Nanobody variants against a methylated-DNA--[protein]-cysteine S-methyltransferase

The surface covered by this nanobody lay on a bacterial methylated-DNA--[protein]-cysteine S-methyltransferase. It ran along the target's first helix and spread onto the end of a neighboring helix, nearby loops and the C-terminal tail, mixing hydrophobic side chains with polar and charged ones. Every structure and every change in binding described here was computed, not measured.

Target sequence: MNNQEKIWQIVYQIPKGKVASYGQIATLADLPGYARYVGYTMKSLPSDTKLPWHRVVNSQGKISLPRGSVQYQTQKLELEKEGIIFVNEKFSMPKFQWHAS

Starting nanobody: EVQLLESGGGEVQPGGSLRLSCAASGFTFSDYFMSWYRQAPGKQREWVSVITSGGTAIYAESVKGRFTISRDNAKNTLYLQMSSLRAEDTAVYYCAKFDLSAGPHSWDPGFYWGQGTLVTVKP

In silico complex, binder last:
Amino acid sequence: MNNQEKIWQIVYQIPKGKVASYGQIATLADLPGYARYVGYTMKSLPSDTKLPWHRVVNSQGKISLPRGSVQYQTQKLELEKEGIIFVNEKFSMPKFQWHAS
Amino acid sequence: EVQLLESGGGEVQPGGSLRLSCAASGFTFSDYFMSWYRQAPGKQREWVSVITSGGTAIYAESVKGRFTISRDNAKNTLYLQMSSLRAEDTAVYYCAKFDLSAGPHSWDPGFYWGQGTLVTVKP
């Protein structure tokens, strides 16, 4: 099983209404220190993917995409549909972060 | 050919314990993440737990603290130790292996499933 497949399997399990950081996903996938590779793996997903990539965020409770981009707005809308509350383009990691272990 | 065979289900009182086993064959067991799913009557199949090839265990919120997933790679066997059982844990429990050949294009990357083992927690 390759490293992208490990990451996919962890991302698949993130519950609706929760988020996970890139570093958190890397650690759970047995790839500690691979946070940037998690980001690459999310960017490489096909446009018709059903993996919940929108639930993968940075550790500061922000979307890592450019704020003016369509992709940023799409991710924000998907998270808001799941009950994530943004204040000044941030949300609370203590409140919304997935506790997987 | 991939085969998964669950066992250990049965009837139990609330607060009781059961240990499920899944015998695996037809693939290199130690190379794959392994999962438990369950399906209650009239409900969709839901994820319970996954264990990585390196032994990292991850749980659904509804079972965290009560269930323990483990694996014995020498015996090609997956386990689920269930404790503090509740009526809402009543379901058919399935051992599952990801089928990763299709990649992330589908809702589900695909699974090989066992036949399941029934767990009934009496009211």
């Amino acid at each position: 099983m390759n490293n992208q497949e490990k990451i996919w399997q962890i991302v698949y399990q993130i519950p609706k209404g929760k988020v996970a950081s890139y570093g958190q996903i890397a650690t759970l996938a047995d790839l500690p220190g691979y946070a940037r590779y998690v980001g690459y793996t999310m960017k490489s997903l096909p446009s018709d993917t059903k993996l919940p990539w929108h639930r993968v965020v940075n550790s500061q409770g922000k979307i890592s995409l450019p704020r003016g981009s369509v992709q940023y707005q799409t991710q924000k809308l998907e998270l808001e549909k799941e009950g994530i509350i943004f204040v000044n383009e941030k949300f609370s990691m203590p409140k919304f972060q997935w506790h997987a272990s | 050919e991939v085969q998964l065979l669950e066992s250990g289900g049965g009837e139990v009182q609330p607060g009781g314990s059961l240990r499920l086993s899944c015998a695996a064959s037809g693939f290199t067991f130690s190379d794959y993440f392994m999962s438990w799913y369950r399906q209650a009557p009239g409900k969709q199949r839901e994820w319970v737990s996954v264990i990585t090839s390196g032994g990292t265990a991850i749980y659904a919120e509804s079972v965290k603290g009560r269930f323990t997933i483990s694996r014995d790679n020498a015996k090609n066997t997956l386990y689920l130790q269930m404790s503090s059982l509740r009526a809402e844990d009543t379901a058919v429990y399935y051992c599952a292996k990801f089928d990763l050949s299709a990649g992330p294009h589908s809702w589900d990357p695909g699974f090989y499933w066992g036949q399941g083992t029934l767990v009934t927690v009496k009211p």

Residues are numbered sequentially along each chain, with no antibody numbering scheme. At the start, the binder's Phe33, in CDR1, rested against target Met1, Lys6, Gln9 and Ile10. In CDR2, Thr52, Thr56 and the backbone of Gly54 hydrogen-bonded to target Asp30, while the binder's Ile58 lay against target Leu28, Trp98 and Ala100. CDR3 covered the first helix around target Trp8, Gln9 and Tyr12 and reached the loop containing target Pro46. From the framework, Trp47 met target Gln13 and Lys64 met the target's tail. Each step was made on, and compared with, the best design so far, called the parent.

Step 1 combined F33Y and I58L, and the predicted consequence for binding was a large loss. Both new side chains kept their predecessors' neighbors, and Tyr33 added a hydrogen bond to the backbone of target Ala29, although binder Thr52 stopped packing against target Asp30. These small differences did not explain so large a loss, and neither mutation could be blamed alone. The starting design remained the parent.

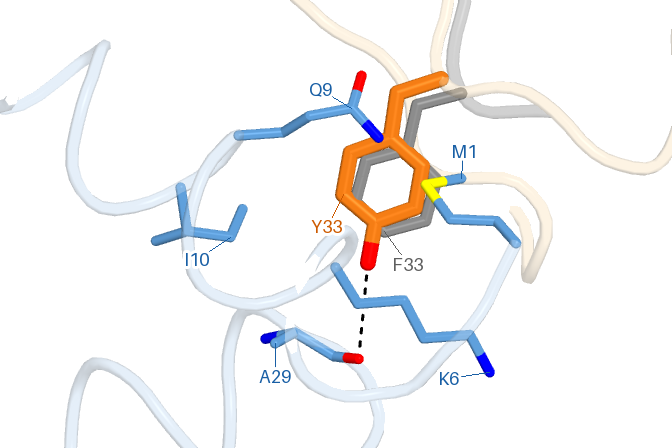
F33Y, with the old side chain in gray, the new one in orange, and target Met1, Lys6, Gln9, Ile10 and Ala29 in blue. In every panel, a dashed line is a polar contact in that particular model; some don't hold up in repeat predictions, and the text doesn't count them.

Step 2 made F98R and P104Y in CDR3, which together were predicted to help binding. Binder Phe98 had only leaned on target Gln9 and Tyr12, whereas Arg98 kept the tyrosine contact and hydrogen-bonded to the glutamine through both side chain and backbone. Binder Leu100 also gained a backbone hydrogen bond to target Glu5. Tyr104, however, gave up proline's contacts with target Trp8, Leu45, Pro46 and Thr49. The new polar contacts may have outweighed that loss. Both mutations were carried forward.

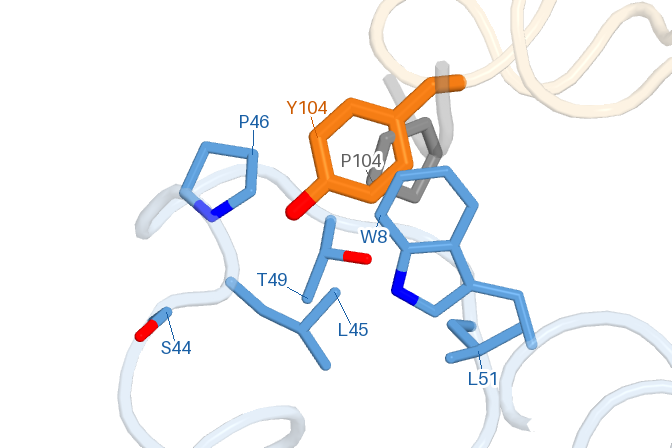
P104Y beside target Trp8, Leu45, Pro46, Thr49 and Leu51.

Step 3 introduced L100Y and W107D in CDR3, and the complex was expected to be much looser than the parent's. Tyr100 touched target Glu5 and Gln9 but lacked leucine's contact with target Trp8 and its backbone hydrogen bond. Binder Trp107 had grazed target Tyr12 and Lys50, while aspartate found no lasting partner. Either change could have been responsible, and neither was kept.

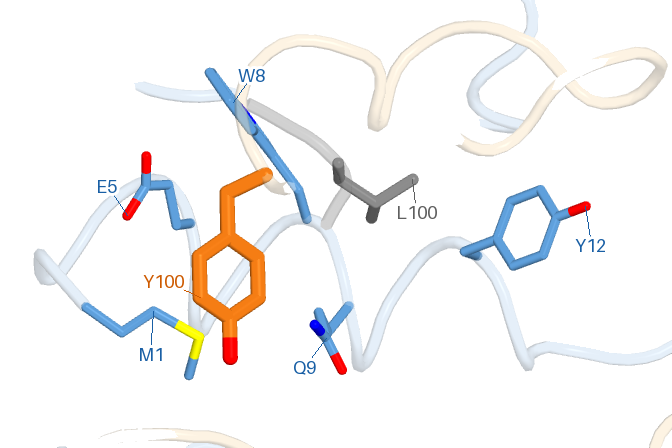
L100Y with target Glu5, Trp8, Gln9 and Tyr12.

Step 4 tested L100A alone, which weakened predicted affinity. Alanine touched only target Glu5, losing leucine's packing against target Trp8 and Gln9 along with its backbone hydrogen bond. Binder Arg98 also lost part of its hold on the helix. A methyl group was probably too short to cover this surface, and contacts gained elsewhere did not compensate. Leucine stayed.

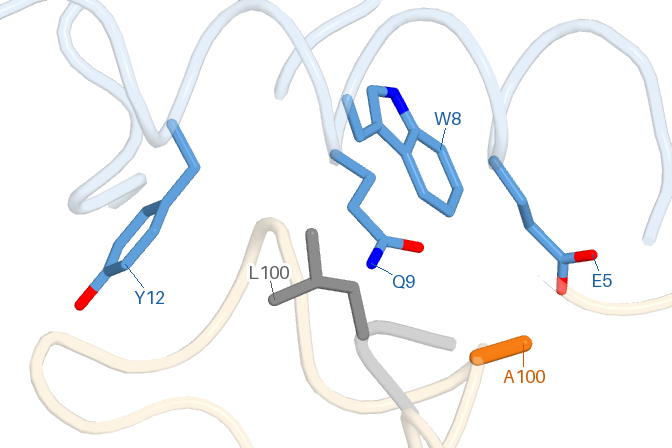
L100A with target Glu5, Trp8, Gln9 and Tyr12.

Step 5 paired T56D in CDR2 with W107L in CDR3, and the computed result was a large loss of binding. The variant could not be placed reliably on the target, so its contacts were unknown. In the parent, Thr56 touched target Leu28 and hydrogen-bonded to target Asp30, which an aspartate would plausibly repel. Removing the binder's Trp107 ring may also have mattered. The pair was dropped.

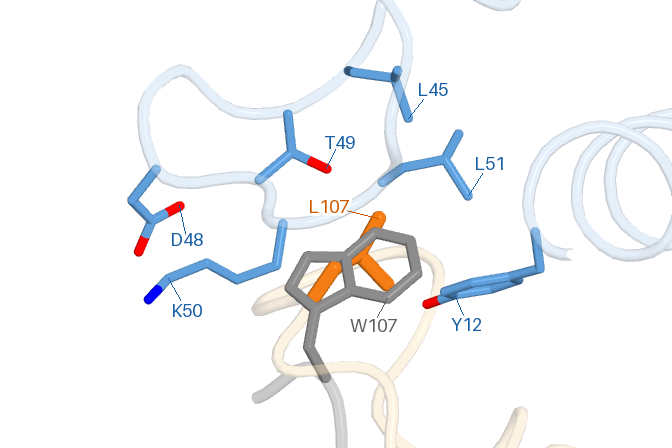
W107L near target Tyr12, Asp48, Thr49 and Lys50.

Step 6 made L100Y and Y104F, which were predicted to hinder binding. Phe104 found target Trp8 and Leu51, where tyrosine had held no steady contact. Yet Tyr100 again lacked the backbone hydrogen bond to target Glu5, and binder Arg98 lost its backbone bond to target Gln9. A ring at binder position 100 may have seated the loop less well than leucine did. The parent was unchanged.

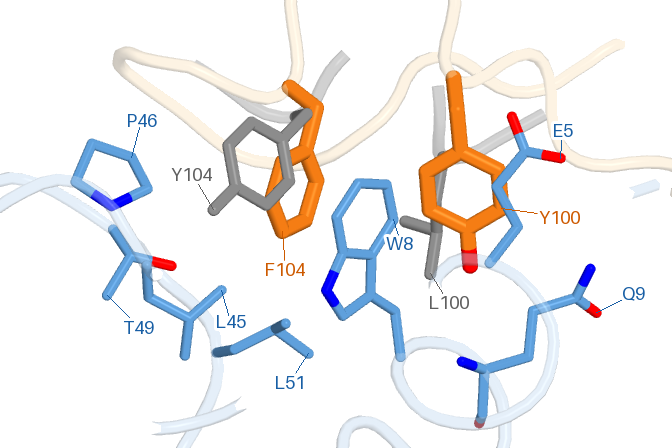
L100Y and Y104F among target Glu5, Trp8, Gln9 and Leu51.

Step 7 brought D31E in CDR1 together with R98T, and the modelled complex was looser than the parent's. Binder residue 31 only brushed target Met1 in either form. Thr98 still hydrogen-bonded to target Gln9, but lost arginine's backbone bond there and its contact with target Tyr12. The bond from binder Leu100 to target Glu5 went too. This suggested that arginine's length mattered as well as its polarity, and neither mutation was kept.

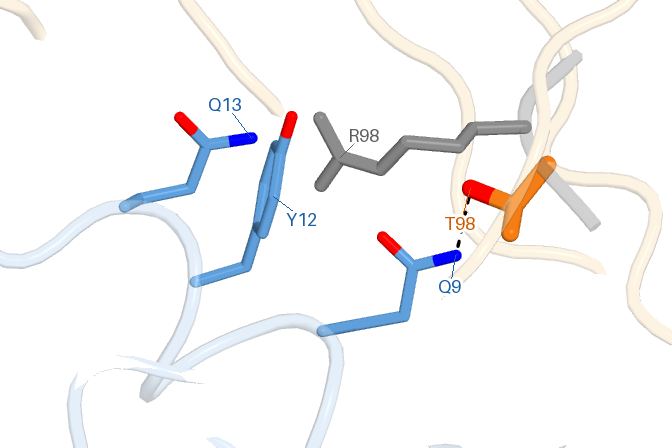
R98T facing target Gln9, Tyr12 and Gln13.

Step 8 combined G54F in CDR2 with R98F, and predicted affinity fell sharply. Phe54 kept the backbone hydrogen bond to target Asp30 and added packing against it. Phe98 touched target Gln9 without hydrogen-bonding to it, and binder Leu100 again lost its bond to target Glu5. That fitted a preference for arginine at binder position 98, though a greasy ring beside the target's aspartate may have added to the cost. The parent stood.

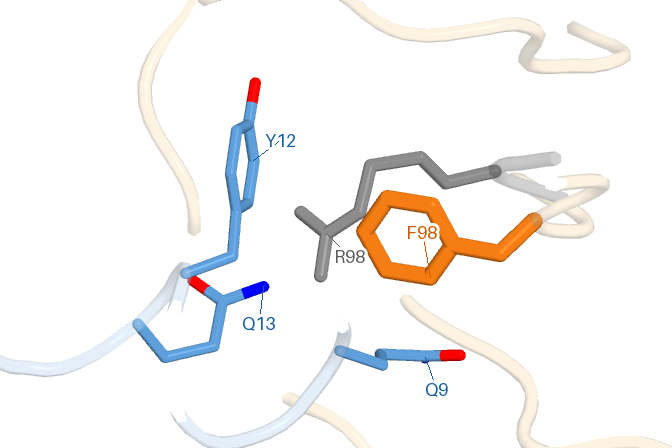
R98F facing target Gln9, Tyr12 and Gln13.

Step 9 made G54R in CDR2 and P109A in CDR3, and the predicted effect on complex formation was a gain. Arg54 retained glycine's backbone hydrogen bond to target Asp30 and also lay against that residue. Binder position 109 had no stable contact in either parent or variant. Elsewhere, binder Phe33 reached target Ala29, and binder His105 formed a backbone hydrogen bond with target Lys50. A positive charge near the aspartate was a plausible benefit, but no salt bridge appeared and the mutations were not tested separately. Both passed into the new parent.

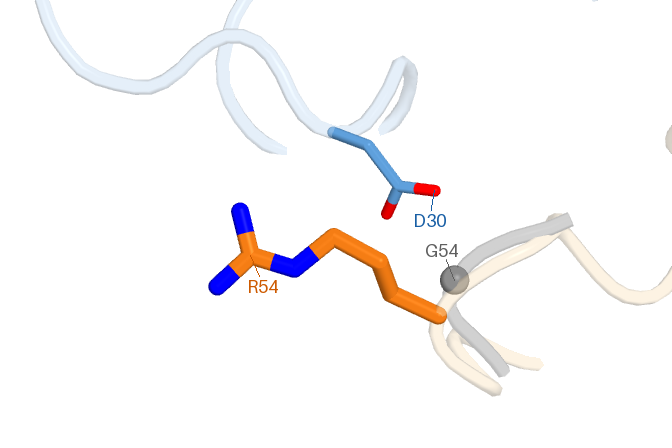
G54R next to target Asp30.

Step 10 introduced T52K and I58W in CDR2, which were predicted to hinder binding severely. Lys52 replaced threonine's hydrogen bond to target Asp30 with a salt bridge and bonded to the backbone of target Leu28. Trp58 bonded to the backbone of target Ala100 but lost isoleucine's packing against Leu28. The binder shifted, and its Phe33 left target Met1, Lys6 and Ala29. The larger side chains probably gained their local contacts at the expense of the overall fit. Both were discarded.

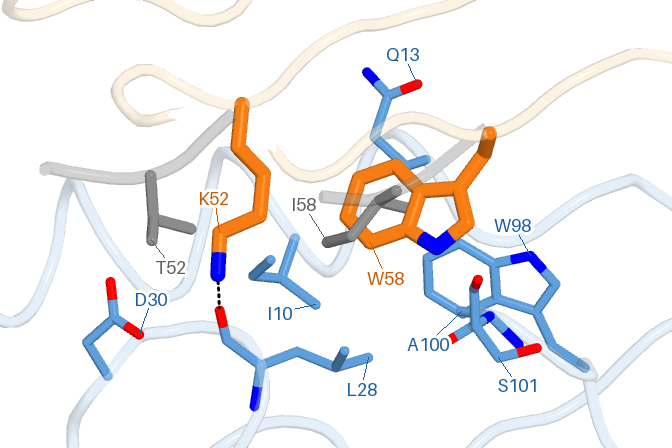
T52K and I58W with target Leu28, Asp30, Trp98 and Ala100.

Step 11 paired S53K in CDR2 with G103Q in CDR3, and the complex was expected to be far looser than the parent's. No dependable binding arrangement emerged. Binder Ser53 and Gly103 had only skimmed target Asp30 and Trp8, respectively, so their contacts did not explain the loss. Glycine allows backbone shapes that other residues resist, which may have mattered to the loop. The parent was retained.

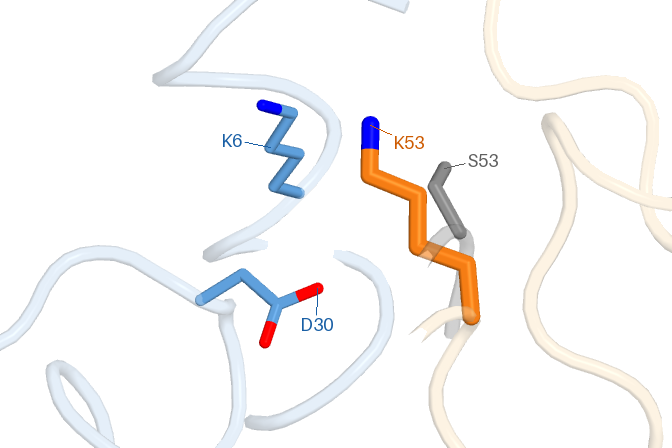
S53K near target Lys6 and Asp30.

Step 12 combined F33L with S106E in CDR3, greatly weakening predicted affinity. The variant's position on the target was uncertain. In the parent, Phe33 covered target Met1, Lys6, Gln9, Ile10 and Ala29, a patch that leucine might fill less well than a broad, flat ring. Binder Ser106 had only lightly touched target Tyr12 and Lys50, but a cost from glutamate could not be excluded. Neither mutation went forward.

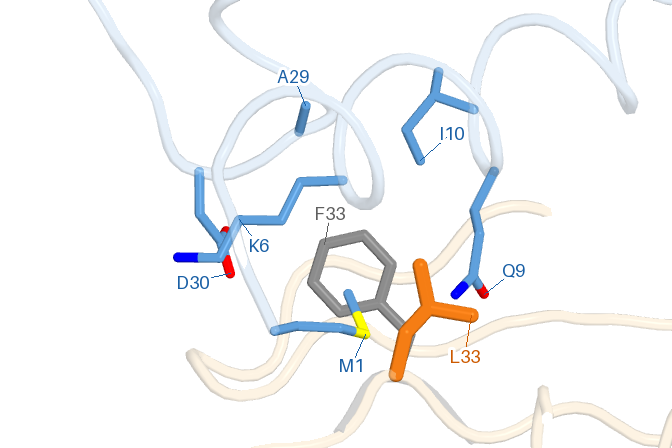
F33L among target Met1, Lys6, Gln9, Ile10 and Ala29.

Step 13 made F33N and R54L, and the computed consequence was a large loss of binding. Again there was no trustworthy complex to inspect. Asparagine put a small polar group where the binder's ring had been packed, while leucine removed the positive charge beside target Asp30. Either could have hurt, and the parent kept Phe33 and Arg54.

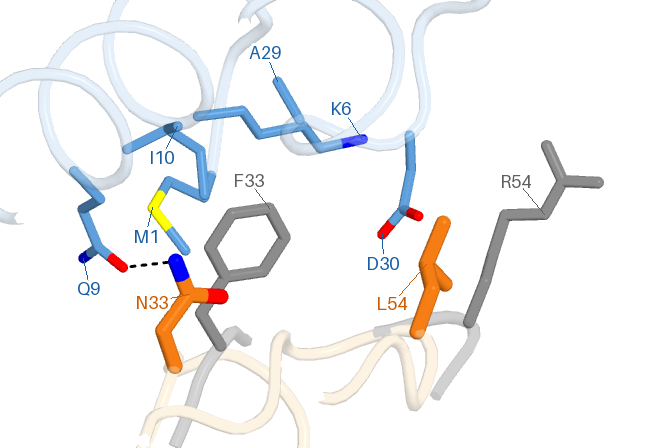
F33N and R54L with target Lys6, Gln9, Ile10, Ala29 and Asp30.

Step 14 introduced D31N in CDR1 and S101D in CDR3, which were predicted to be roughly neutral for binding. Asn31, like aspartate, scarcely reached target Met1. Asp101 lost serine's backbone hydrogen bond to target Glu5 and only grazed target Trp8, while binder Leu100 regained contact with target Gln9. These changes may have been minor or may have offset each other. With no gain, the parent stayed.

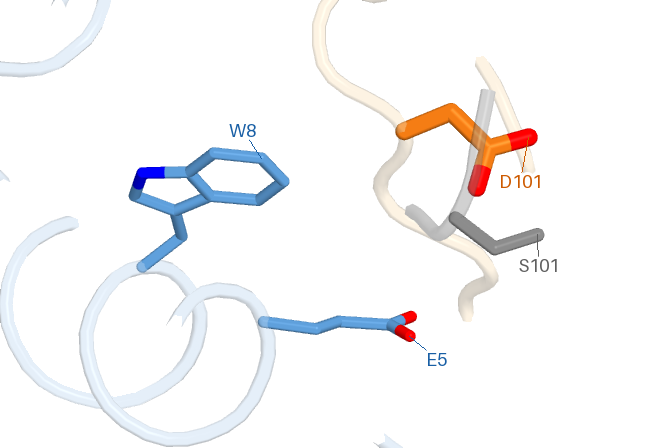
S101D beside target Glu5 and Trp8.

Step 15 paired S53L with S106R, and the modelled complex was about as tight as the parent's. Leu53 turned a faint contact with target Asp30 into a backbone hydrogen bond, and Arg106 remained, like serine, at the fringe of target Tyr12 and Lys50. Both binder positions apparently had room for these larger side chains, but the pair brought no advantage and was not kept.

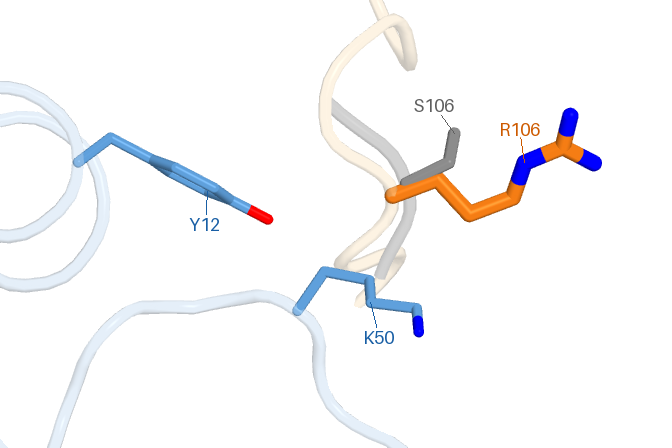
S106R near target Tyr12 and Lys50.

Step 16 combined D31M and F33D in CDR1, and predicted affinity dropped steeply. The binder sat differently on the target: Met31 had no consistent partner, and Asp33 touched target Val70 instead of phenylalanine's patch. Burying a carboxylate against a largely nonpolar surface is costly, which probably disfavored the original arrangement, although the two mutations were not separated. Both were rejected.

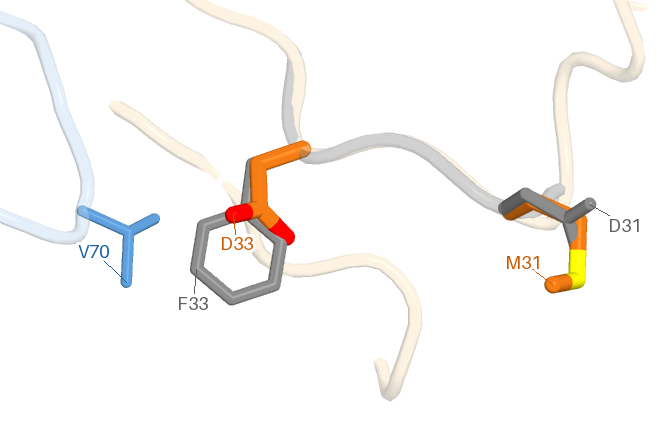
F33D and D31M shown with target Val70.

Step 17 made T52W and S106F, and the predicted outcome for binding was a large loss. The variant had no reliable placement. Binder Thr52 had both touched and hydrogen-bonded to target Asp30, and tryptophan was probably too bulky there, as lysine may have been. Binder position 106 had accepted arginine, though that did not guarantee a fit for phenylalanine. The parent was unchanged.

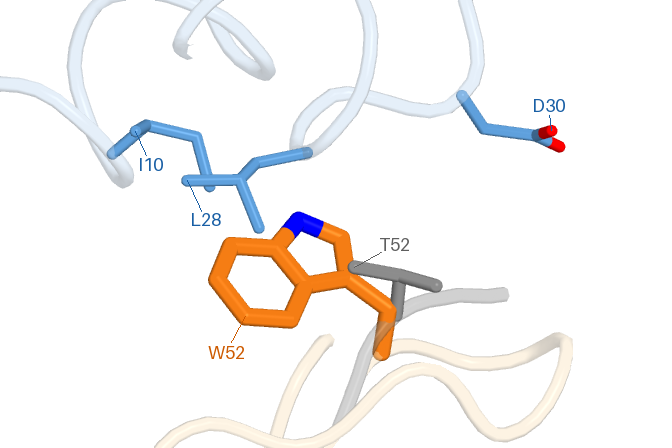
T52W with target Ile10, Leu28 and Asp30.

Step 18 tested Y104P alone, restoring the starting residue, and this was predicted to help binding. In this parent, Tyr104 merely brushed target Tyr12. Proline nestled among target Trp8, Tyr12, Pro46 and Leu51, with backbone hydrogen bonds involving target Tyr12, Thr49 and Lys50. Binder His105 traded its bond to target Lys50 for one to target Asp48, and framework Tyr37 bonded to target Gln13. The compact, rigid ring probably suited both the hollow and the loop's shape. By inference, step 2 had gained through F98R and despite P104Y. Proline was kept.

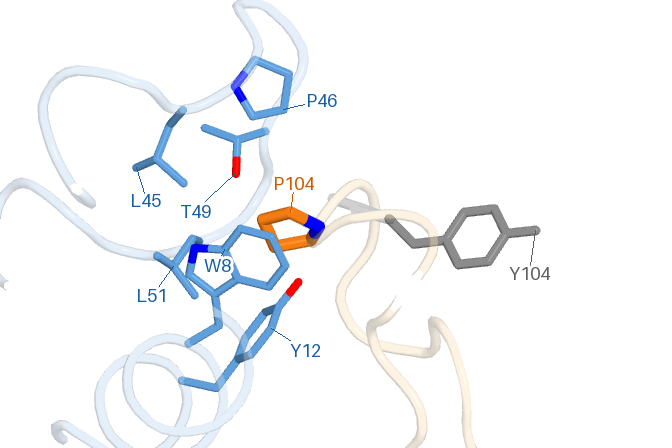
Y104P among target Trp8, Tyr12, Pro46, Thr49 and Leu51.

The design from step 18 was the best of the series. It differed from the start by G54R, F98R and P109A, and its predicted binding was far better.

Final nanobody: EVQLLESGGGEVQPGGSLRLSCAASGFTFSDYFMSWYRQAPGKQREWVSVITSRGTAIYAESVKGRFTISRDNAKNTLYLQMSSLRAEDTAVYYCAKRDLSAGPHSWDAGFYWGQGTLVTVKP

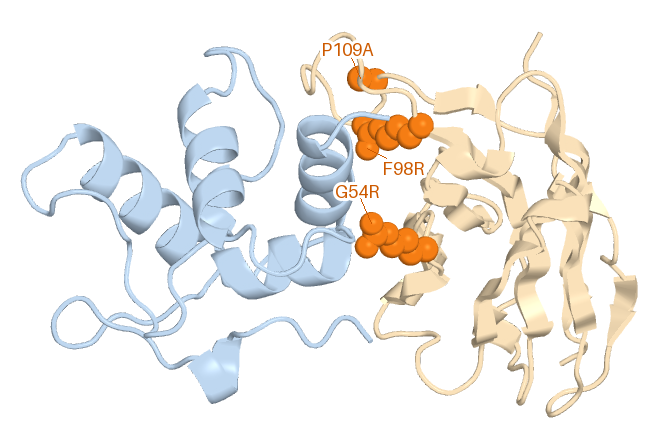
The whole final complex, with the target in pale blue, the binder in pale orange and the side chains that differ from the start as orange spheres.

Taken together, the predictions favored a binder with closely fitted hydrophobic side chains along the target's first helix: phenylalanine at position 33 against target Ile10 and its neighbors, leucine at 100 across target Trp8 and Gln9, and proline at 104 between that helix and the adjacent loop. They also favored arginine at binder position 98, where it could hydrogen-bond to target Gln9 while reaching target Tyr12. Around target Asp30, the preferred arrangement was small hydrogen-bonding threonines at 52 and 56 with arginine at 54. Binder Ile58 and Lys64 held the target's tail, and binder Trp107 ended up against target Tyr12, Lys50 and Pro52.

The predictions disfavored every variant that replaced binder Phe33, Ile58, Arg98, Leu100 or Trp107, along with those carrying bulk at 52, a negative charge at 56 or glutamine at 103. Binder positions 31, 53, 101 and 106 tolerated some substitutions without benefit. Only the preferences at binder positions 100 and 104 rested on single mutations, so the others, inferred from pairs, were less certain.